Mutating an antibody Fv against a FluMu N-terminal domain-containing protein

The starting design was an antibody Fv modelled against a Mu-like prophage FluMu N-terminal domain-containing protein from Roseobacteraceae. Every structure and effect on binding described here was computed, not measured.

Target sequence: MKLFIQATTPSGTFFRAGRMWTKDGTVVDSDDFTDADAKAIENEPHLKVRTATPAEIAASDVPAAIPTEAEVIDALLSAIPQMADDDFTKAGLPDMGKLRAAVAIDDKLVTPELRDAAMEQLVKGGFKAPLKA

Starting design: VH: EVQLQESGPSLVKPSQTLSLTCSVTGDSVTNTTWSWIRKFPGNKLEYMGYITLYGVTGYHPSLKSRISITRDTSKNQYYLQLNSVTTEDTATYYCASLALDVWGAGTTVTVSS VL: DIVLTQSPATLSVTPGDSVSLSCRASQSVGKDLHWYQQKSHESPRLLIKYASELVSGIPSRFSGSGSGTDFTLSINSVETEDFGMYFCQQRNDLPYTFGGGTKLEIK

Here is the predicted structure of the unmutated complex.
């Protein structure tokens, strides 16, 4: 059975059951998952699961792509302003563990360089990192 | 196979600008993040900074006032510029991609009168 | 700055011995801790990435463990080509830092 699965996070991405999910949605075959992964997906509050429409199935013939560094930066630009004050280091940067948890992207693709590039762009746009007392 | 090669002067006088080139073969300089790393006498390693695939740079805070990392996509090269050097900048300089785990052979630069 | 403290500074062993090298971070770096080997007149060589992932082509006698602040590089049955410097590196926060190194030398 073909399912349509969407991330509902503010960043528009969410990593679960070994895959990155996006706000735009992904068509998957329910047969591609173990019972444990299917249960994890169904019970995940950050994922919206439904039967895919014929139009969605037809559009999904293109294989899912690994996010580019550009797409990683875009997800970070959306996620960083929403992080809690305690999720920033003393240097005013997002803690890498907390940042990786805030986006649904494979941890190895979320690098300190891309975090720093995203932070530079946010600060130029007026973002103020939380101050720790 | 990706290969990196540093080039530049082996001797620079204090107060001058150190300029190094990294020539990249086997990949495009625009495909990943590239870094400069140096090793001081006494085996201390310092990550100096990076340039991303977008050309966005980041620098070690102690160097931020005098470092520049740039690239030339037509030559497939990226560069280190370190202004106002002192004898404390004497080191072996490496270009690297940490994501690809590729390092140049290193070039030793001595800052001396 | 995240300070990485490596111990011991020097480790003298006989080939065939098994050894452990320590790296401690002044604050948590999660799993973003990497191990390098550097021999005289060579570039650093990545051995272990993300605390425990063995790099392709590195002998299986090398292994890594730990997370957060305490990390270990282990060499099971040291061989003569293993002597040299070992550095840990964190990439969790700016500035990126290396440990001071452990020299592995023949007894």
């Amino acid at each position: 059975m073909k399912l349509f699965i969407q991330a509902t996070t503010p960043s528009g991405t969410f990593f679960r059951a070994g895959r990155m999910w996006t706000k735009d949605g992904t068509v998957v075959d329910s047969d591609d998952f173990t019972d444990a992964d299917a249960k994890a997906i169904e019970n995940e509050p950050h994922l919206k699961v439904r039967t895919a429409t014929p139009a969605e199935i037809a559009a999904s013939d293109v294989p899912a792509a690994i996010p580019t560094e550009a797409e990683v930066i875009d997800a970070l630009l959306s996620a960083i302003p929403q992080m809690a004050d305690d999720d920033f280091t003393k240097a005013g940067l997002p803690d890498m563990g907390k940042l990786r948890a805030a986006v649904a992207i494979d941890d190895k693709l979320v690098t300190p360089e891309l975090r720093d590039a995203a932070m530079e762009q946010l600060v130029k746009g007026g973002f103020k990192a939380p101050l720790k007392a | 196979e990706v290969q990196l090669q540093e080039s530049g002067p082996s001797l620079v006088k204090p107060s001058q600008t150190l300029s190094l080139t990294c020539s990249v073969t086997g990949d495009s300089v625009t495909n990943t993040t590239w870094s400069w790393i140096r090793k001081f006498p006494g085996n201390k390693l310092e990550y100096m900074g990076y340039i991303t695939l977008y050309g966005v740079t980041g620098y070690h805070p102690s160097l931020k006032s005098r470092i520049s990392i740039t690239r030339d996509t037509s030559k497939n090269q990226y560069y280190l510029q370190l202004n106002s050097v002192t004898t404390e900048d004497t080191a072996t300089y490496y270009c690297a991609s940490l994501a690809l785990d590729v390092w140049g052979a290193g070039t030793t630069v001595t800052v001396s009168s | 700055d995240i300070v990485l403290t490596q111990s011991p500074a020097t480790l003298s062993v006989t080939p065939g011995d098994s050894v452990s090298l320590s790296c401690r971070a002044s604050q948590s770096v999660g799993k973003d801790l990497h191990w390098y080997q550097q021999k005289s007149h060579e570039s650093p060589r990545l051995l272990i990435k993300y605390a425990s992932e063995l790099v392709s082509g590195i002998p299986s006698r090398f292994s890594g463990s730990g997370s957060g602040t305490d990390f270990t590089l282990s060499i099971n049955s040291v061989e003569t080509e293993d002597f040299g410097m070992y550095f840990c590196q964190q990439r969790n926060d700016l500035p990126y830092t290396f440990g001071g190194g452990t020299k592995l030398e023949i007894k």

Numbering is sequential along each chain. Binder residues are marked VH or VL, and unmarked residues belong to the target.

The Fv sat on a largely helical surface. VH Thr33 and Tyr50 lay against Glu113, the tyrosine also reaching Asp116. Further along CDR-H2, VH Leu53 met Glu69, VH Tyr54 covered Ala70 and Ile73, and VH Val56 rested on Ala117 and Glu120. VL Asp32, Glu53 and Asp93 formed salt bridges with the target's Arg100, Lys108 and Arg115, respectively. VL Tyr50 leaned on Lys108, and VL Tyr96 on Pro112 and Glu113.

VH T33Y+Y50K with VL E53D decreased predicted affinity. The original residues had contacted Glu113, Asp116 and Lys108, but the mutant could not be placed reliably, so the cause remained unclear.

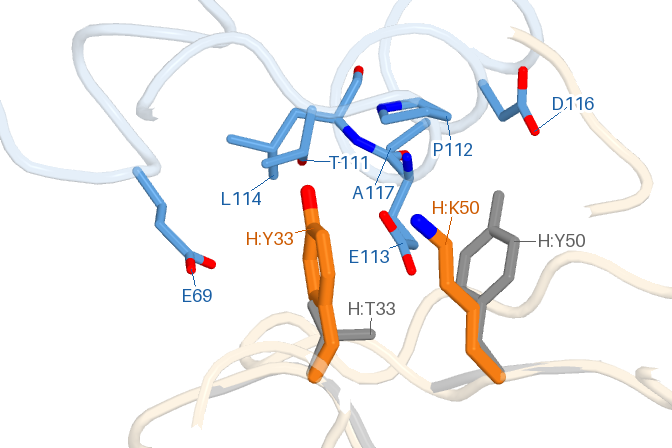
VH T33Y+Y50K overlaid on the earlier pose near Glu113 and Asp116, with old side chains gray, new ones orange and target residues blue. These views use one predicted model apiece and draw its polar contacts as dashes; the text counts only contacts that most of the models share.

VH L53I underperformed the starting design in silico. Isoleucine branches nearer the backbone and may have fitted less well beside Glu69, though no dependable pose emerged to show this.

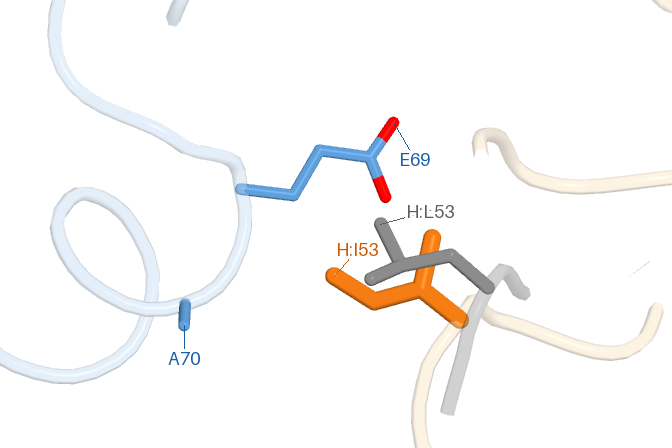
VH L53I beside Glu69 and Ala70.

VH Y54T+V56T sharply increased predicted affinity and became the best design so far. VH Thr54 only grazed Ile73, Ala117 and Gln121. VH Thr56 kept the valine's contacts, reached Asp116 and hydrogen-bonded to Glu120. Either removing a bulky ring or adding a polar contact could have helped.

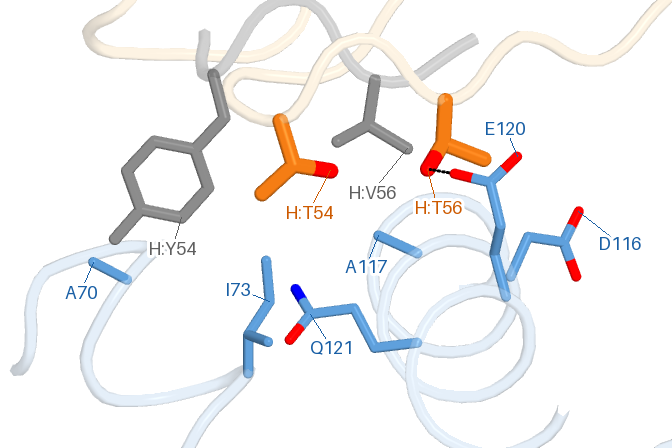
VH Y54T+V56T near Ile73, Ala117 and Glu120.

On that background, VH L53Y+T56S with VL Y50F was predicted to be very damaging. The replaced residues had met Glu69, the Glu120 region and Lys108. With the mutant's placement uncertain, no single contact could be blamed.

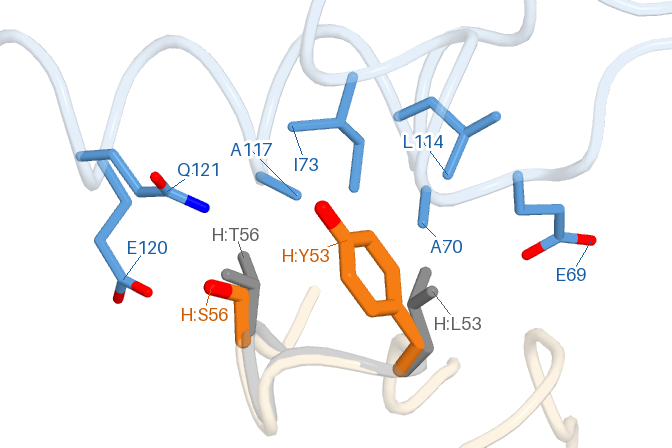
VH L53Y+T56S superimposed on the earlier pose near Glu69, Ile73 and Glu120.

With VL D32Y, computed binding went up, and the mutation was carried forward. The salt bridge to Arg100 gave way to tyrosine packing against the same residue. Arginine offers a broad surface as well as a charge, which may have favored the ring.

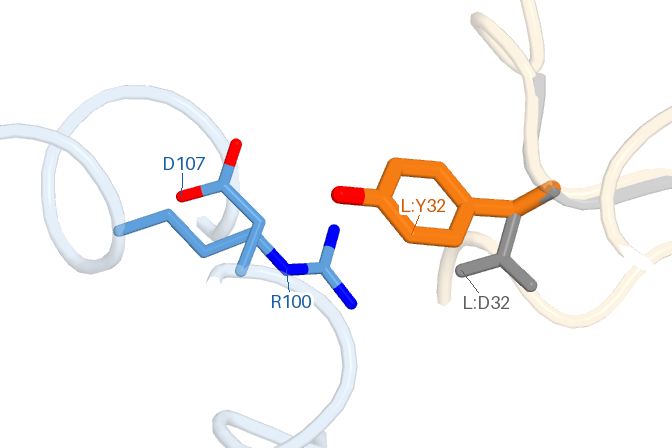
VL D32Y near Arg100 and Asp107, with the old binder laid onto the new pose.

VH T56V+A99R with VL Y50W increased predicted affinity, giving a new best design so far. VH Ala99 had scarcely reached Glu69, whereas arginine formed a salt bridge with it and a hydrogen bond to the Pro67 backbone. VL Trp50 stayed on Lys108, and VH Val56 kept its packing without the Glu120 hydrogen bond, suggesting that bond was dispensable. Elsewhere, VL Lys31 gained contact with Lys108, and VL Asn92 a backbone hydrogen bond to Arg100. The new arginine was a plausible contributor but was not tested alone.

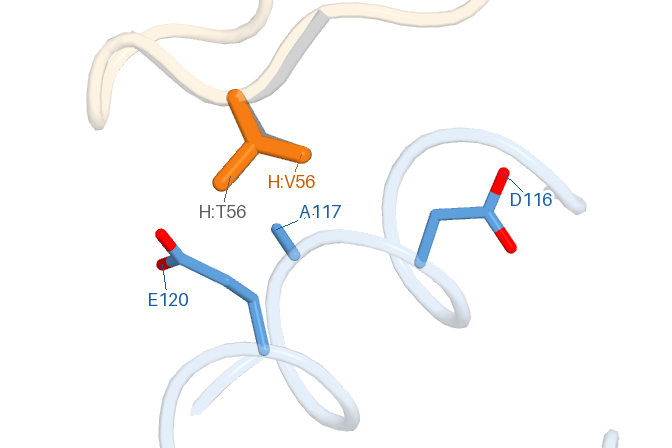
VH T56V against Asp116, Ala117 and Glu120.

VL Y32W+Y96W was much less likely to bind, by the model. In the best design so far, VL Tyr32 hydrogen-bonded to Asp107 and VL Tyr96 to Glu113. Both bonds disappeared, although VL Trp32 spread across Arg100, Asp107 and Lys108. VL Trp96 lost Pro112, and VL Asn92 lost its bonds to Arg100, so the larger rings may have shifted the interface.

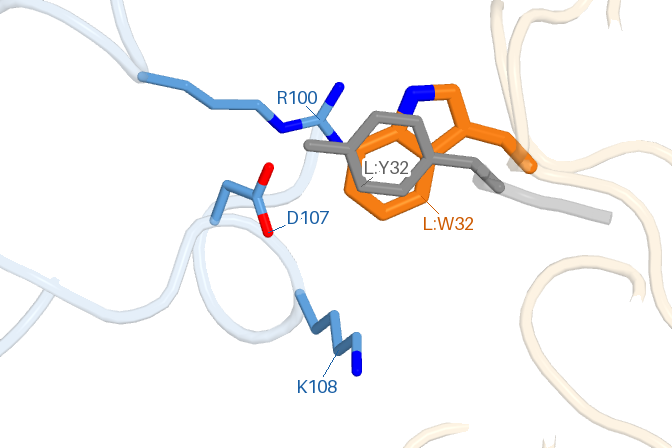
VL Y32W among Arg100, Asp107 and Lys108.

VL D93T+L94M sent computed binding steeply down. VL Asp93 had touched Met96 and paired with Arg115, while threonine held no stable contact. VL Met94 kept Pro112 and added Glu113, but the VL Asn92 bonds to Arg100 vanished. Losing the charge pair was a likely cost.

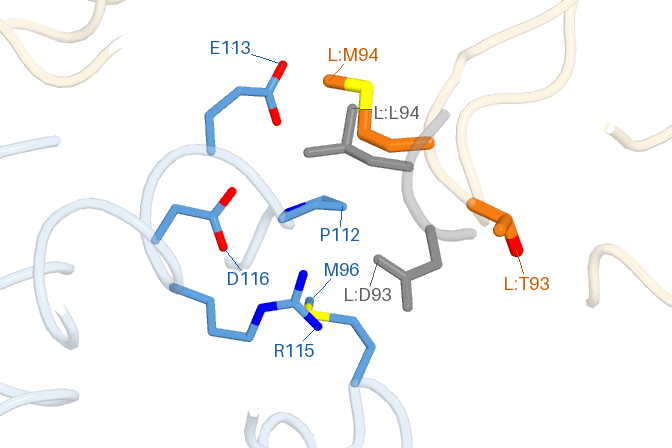
VL D93T+L94M near Met96, Pro112 and Arg115.

VH T54R with VL Y32D+W50Y strongly underperformed in silico. VH Arg54 replaced glancing contacts with packing on Ile73, a salt bridge to Asp74 and a hydrogen bond to Gln121. The VL reversions restored the Arg100 salt bridge and kept contact with Lys108, but Asp107 lost its bonds to VL Tyr32 and VL Lys31. The new contacts apparently did not offset the losses, though the arginine's own effect was not isolated.

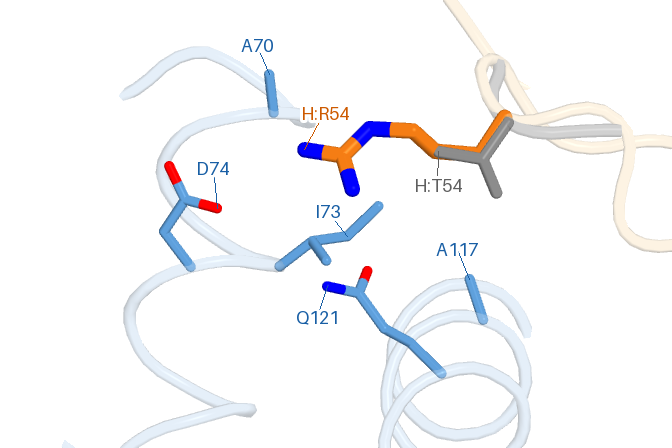
VH T54R near Ile73, Asp74 and Gln121.

For VH L53Y with VL D93M, predicted affinity decreased greatly. The tyrosine covered Glu69, Ala70 and Ile73, as the leucine by then did. The methionine found no steady partner, and the VL Asn92 bonds to Arg100 were again lost. This reinforced the inference that Arg115 needed an acidic neighbor.

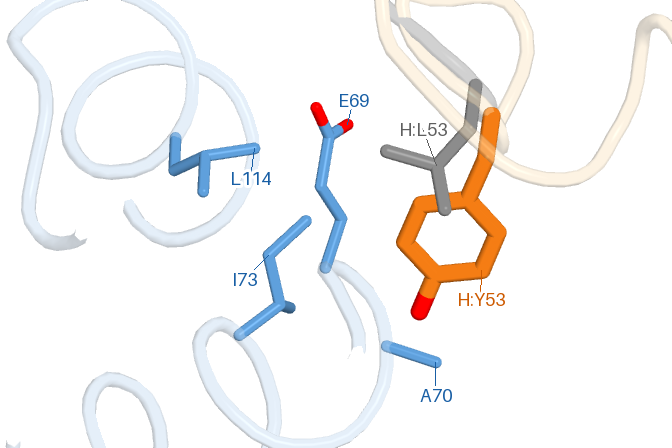
VH L53Y against Glu69, Ala70 and Ile73.

VH R99K with VL Y96W was predicted to be highly damaging. Lysine preserved the Glu69 salt bridge but not the bond to the Pro67 backbone, perhaps because it lacks arginine's spread of donors. VL Trp96 retained the tyrosine's contacts this time, while VL Lys31 left Asp107 and Lys108. Either mutation could have been responsible.

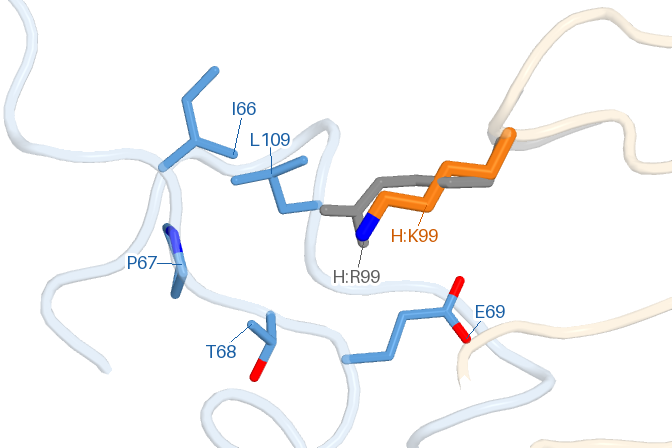
VH R99K beside Pro67 and Glu69.

VH Y50F lowered computed binding. The ring still lay on Glu113, but the hydrogen bond that the tyrosine made to Asp116 was gone. Because only a hydroxyl was removed, that bond probably mattered.

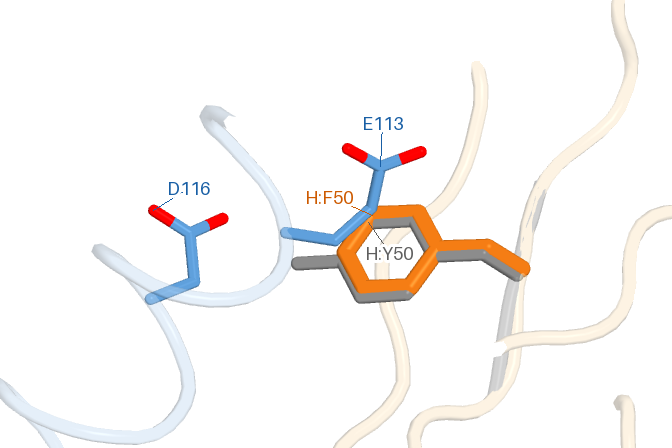
VH Y50F beside Glu113 and Asp116.

VH T32S was predicted to be tolerated, with essentially no change. Serine kept the hydrogen bond to Glu69, suggesting that the methyl group added little. The best design so far retained threonine.

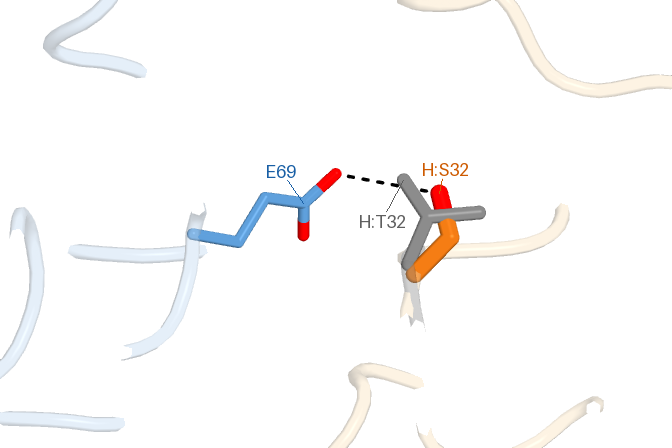
VH T32S next to Glu69.

VH Y50K+L53K made the Fv far less likely to bind, by the model. Lysines might have seemed suited to Glu69, Glu113 and Asp116, but no trustworthy pose was found. Charge may have been a poor substitute for the tyrosine's ring and hydroxyl and the leucine's nonpolar packing.

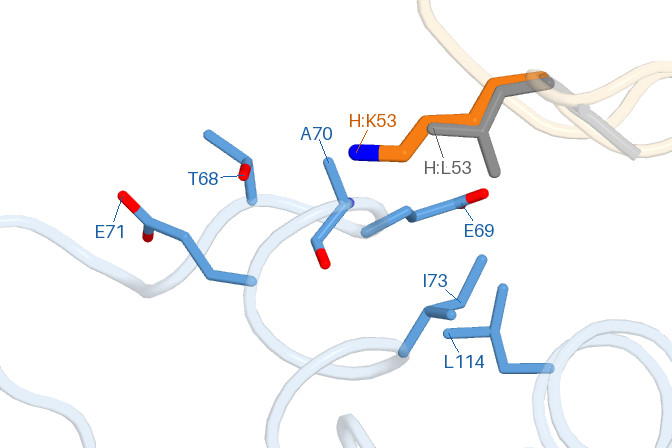
VH L53K overlaid on the earlier pose near Glu69, Ala70 and Ile73.

VH T32S+L53N produced a large decrease in predicted affinity. Asparagine only brushed the leucine's former partners, and serine no longer hydrogen-bonded to Glu69. Since VH T32S alone had been neutral, the likelier cause was a polar amide facing Ala70 and Ile73.

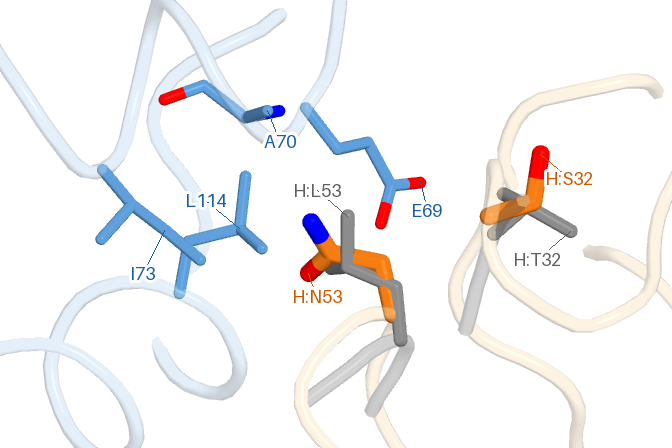
VH T32S+L53N near Glu69, Ala70 and Ile73.

VL Y32T underperformed by a wide margin in silico. Threonine hardly reached Arg100 and made no bond to Asp107. VL Lys31 also lost its contacts, although VL Trp50 gained one with Asp107. A hydroxyl on a short side chain seemed unable to replace the tyrosine's reach.

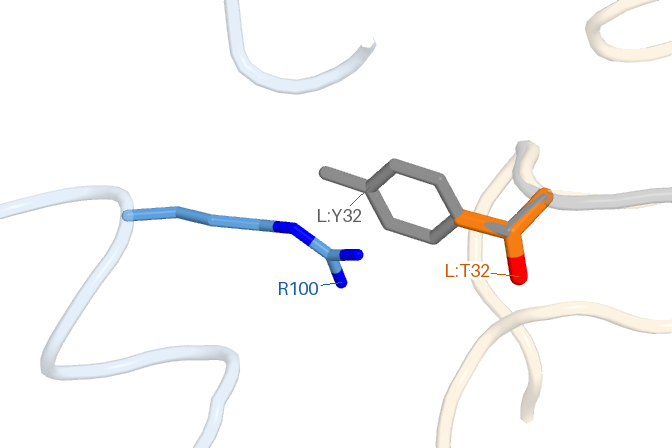
VL Y32T near Arg100, with the old binder laid onto the new pose.

The best design overall came from the sixth mutant and carried VH Y54T+A99R and VL D32Y+Y50W, with VH Val56 restored. It far outperformed the starting design in silico, and its interface was predicted with moderate confidence.

Final design: VH: EVQLQESGPSLVKPSQTLSLTCSVTGDSVTNTTWSWIRKFPGNKLEYMGYITLTGVTGYHPSLKSRISITRDTSKNQYYLQLNSVTTEDTATYYCASLRLDVWGAGTTVTVSS VL: DIVLTQSPATLSVTPGDSVSLSCRASQSVGKYLHWYQQKSHESPRLLIKWASELVSGIPSRFSGSGSGTDFTLSINSVETEDFGMYFCQQRNDLPYTFGGGTKLEIK

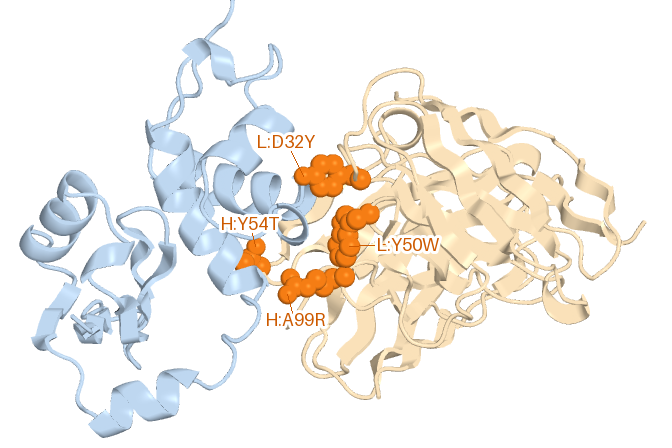
The final complex, with the target pale blue, the binder pale orange and side chains that differ from the start as orange spheres.

On VH, the predictions favored surrounding Glu69 with hydrogen-bond donors: a small hydroxyl residue at VH 32, the original VH Thr33, and an arginine at VH 99 that also reached the Pro67 backbone. They favored leucine at VH 53 against Ala70 and Ile73, and tyrosine at VH 50 for Glu113 and Asp116. Threonine at VH 54 and valine or threonine at VH 56 featured in the better designs, though neither position was varied alone.

On VL, they favored tyrosine at VL 32 for Arg100 and Asp107, and aspartate at VL 93 for Arg115. The best model also held Lys108 with VL Trp50 and Glu53, Arg100 with VL Asn92, and Pro112 and Glu113 with VL Tyr96. The predictions argued against replacing VH Leu53, removing the VH Tyr50 hydroxyl or shortening VL Tyr32. On the less direct evidence of combined mutations, they also disfavored neutralizing VL Asp93 and placing tryptophan at VL 32 or 96.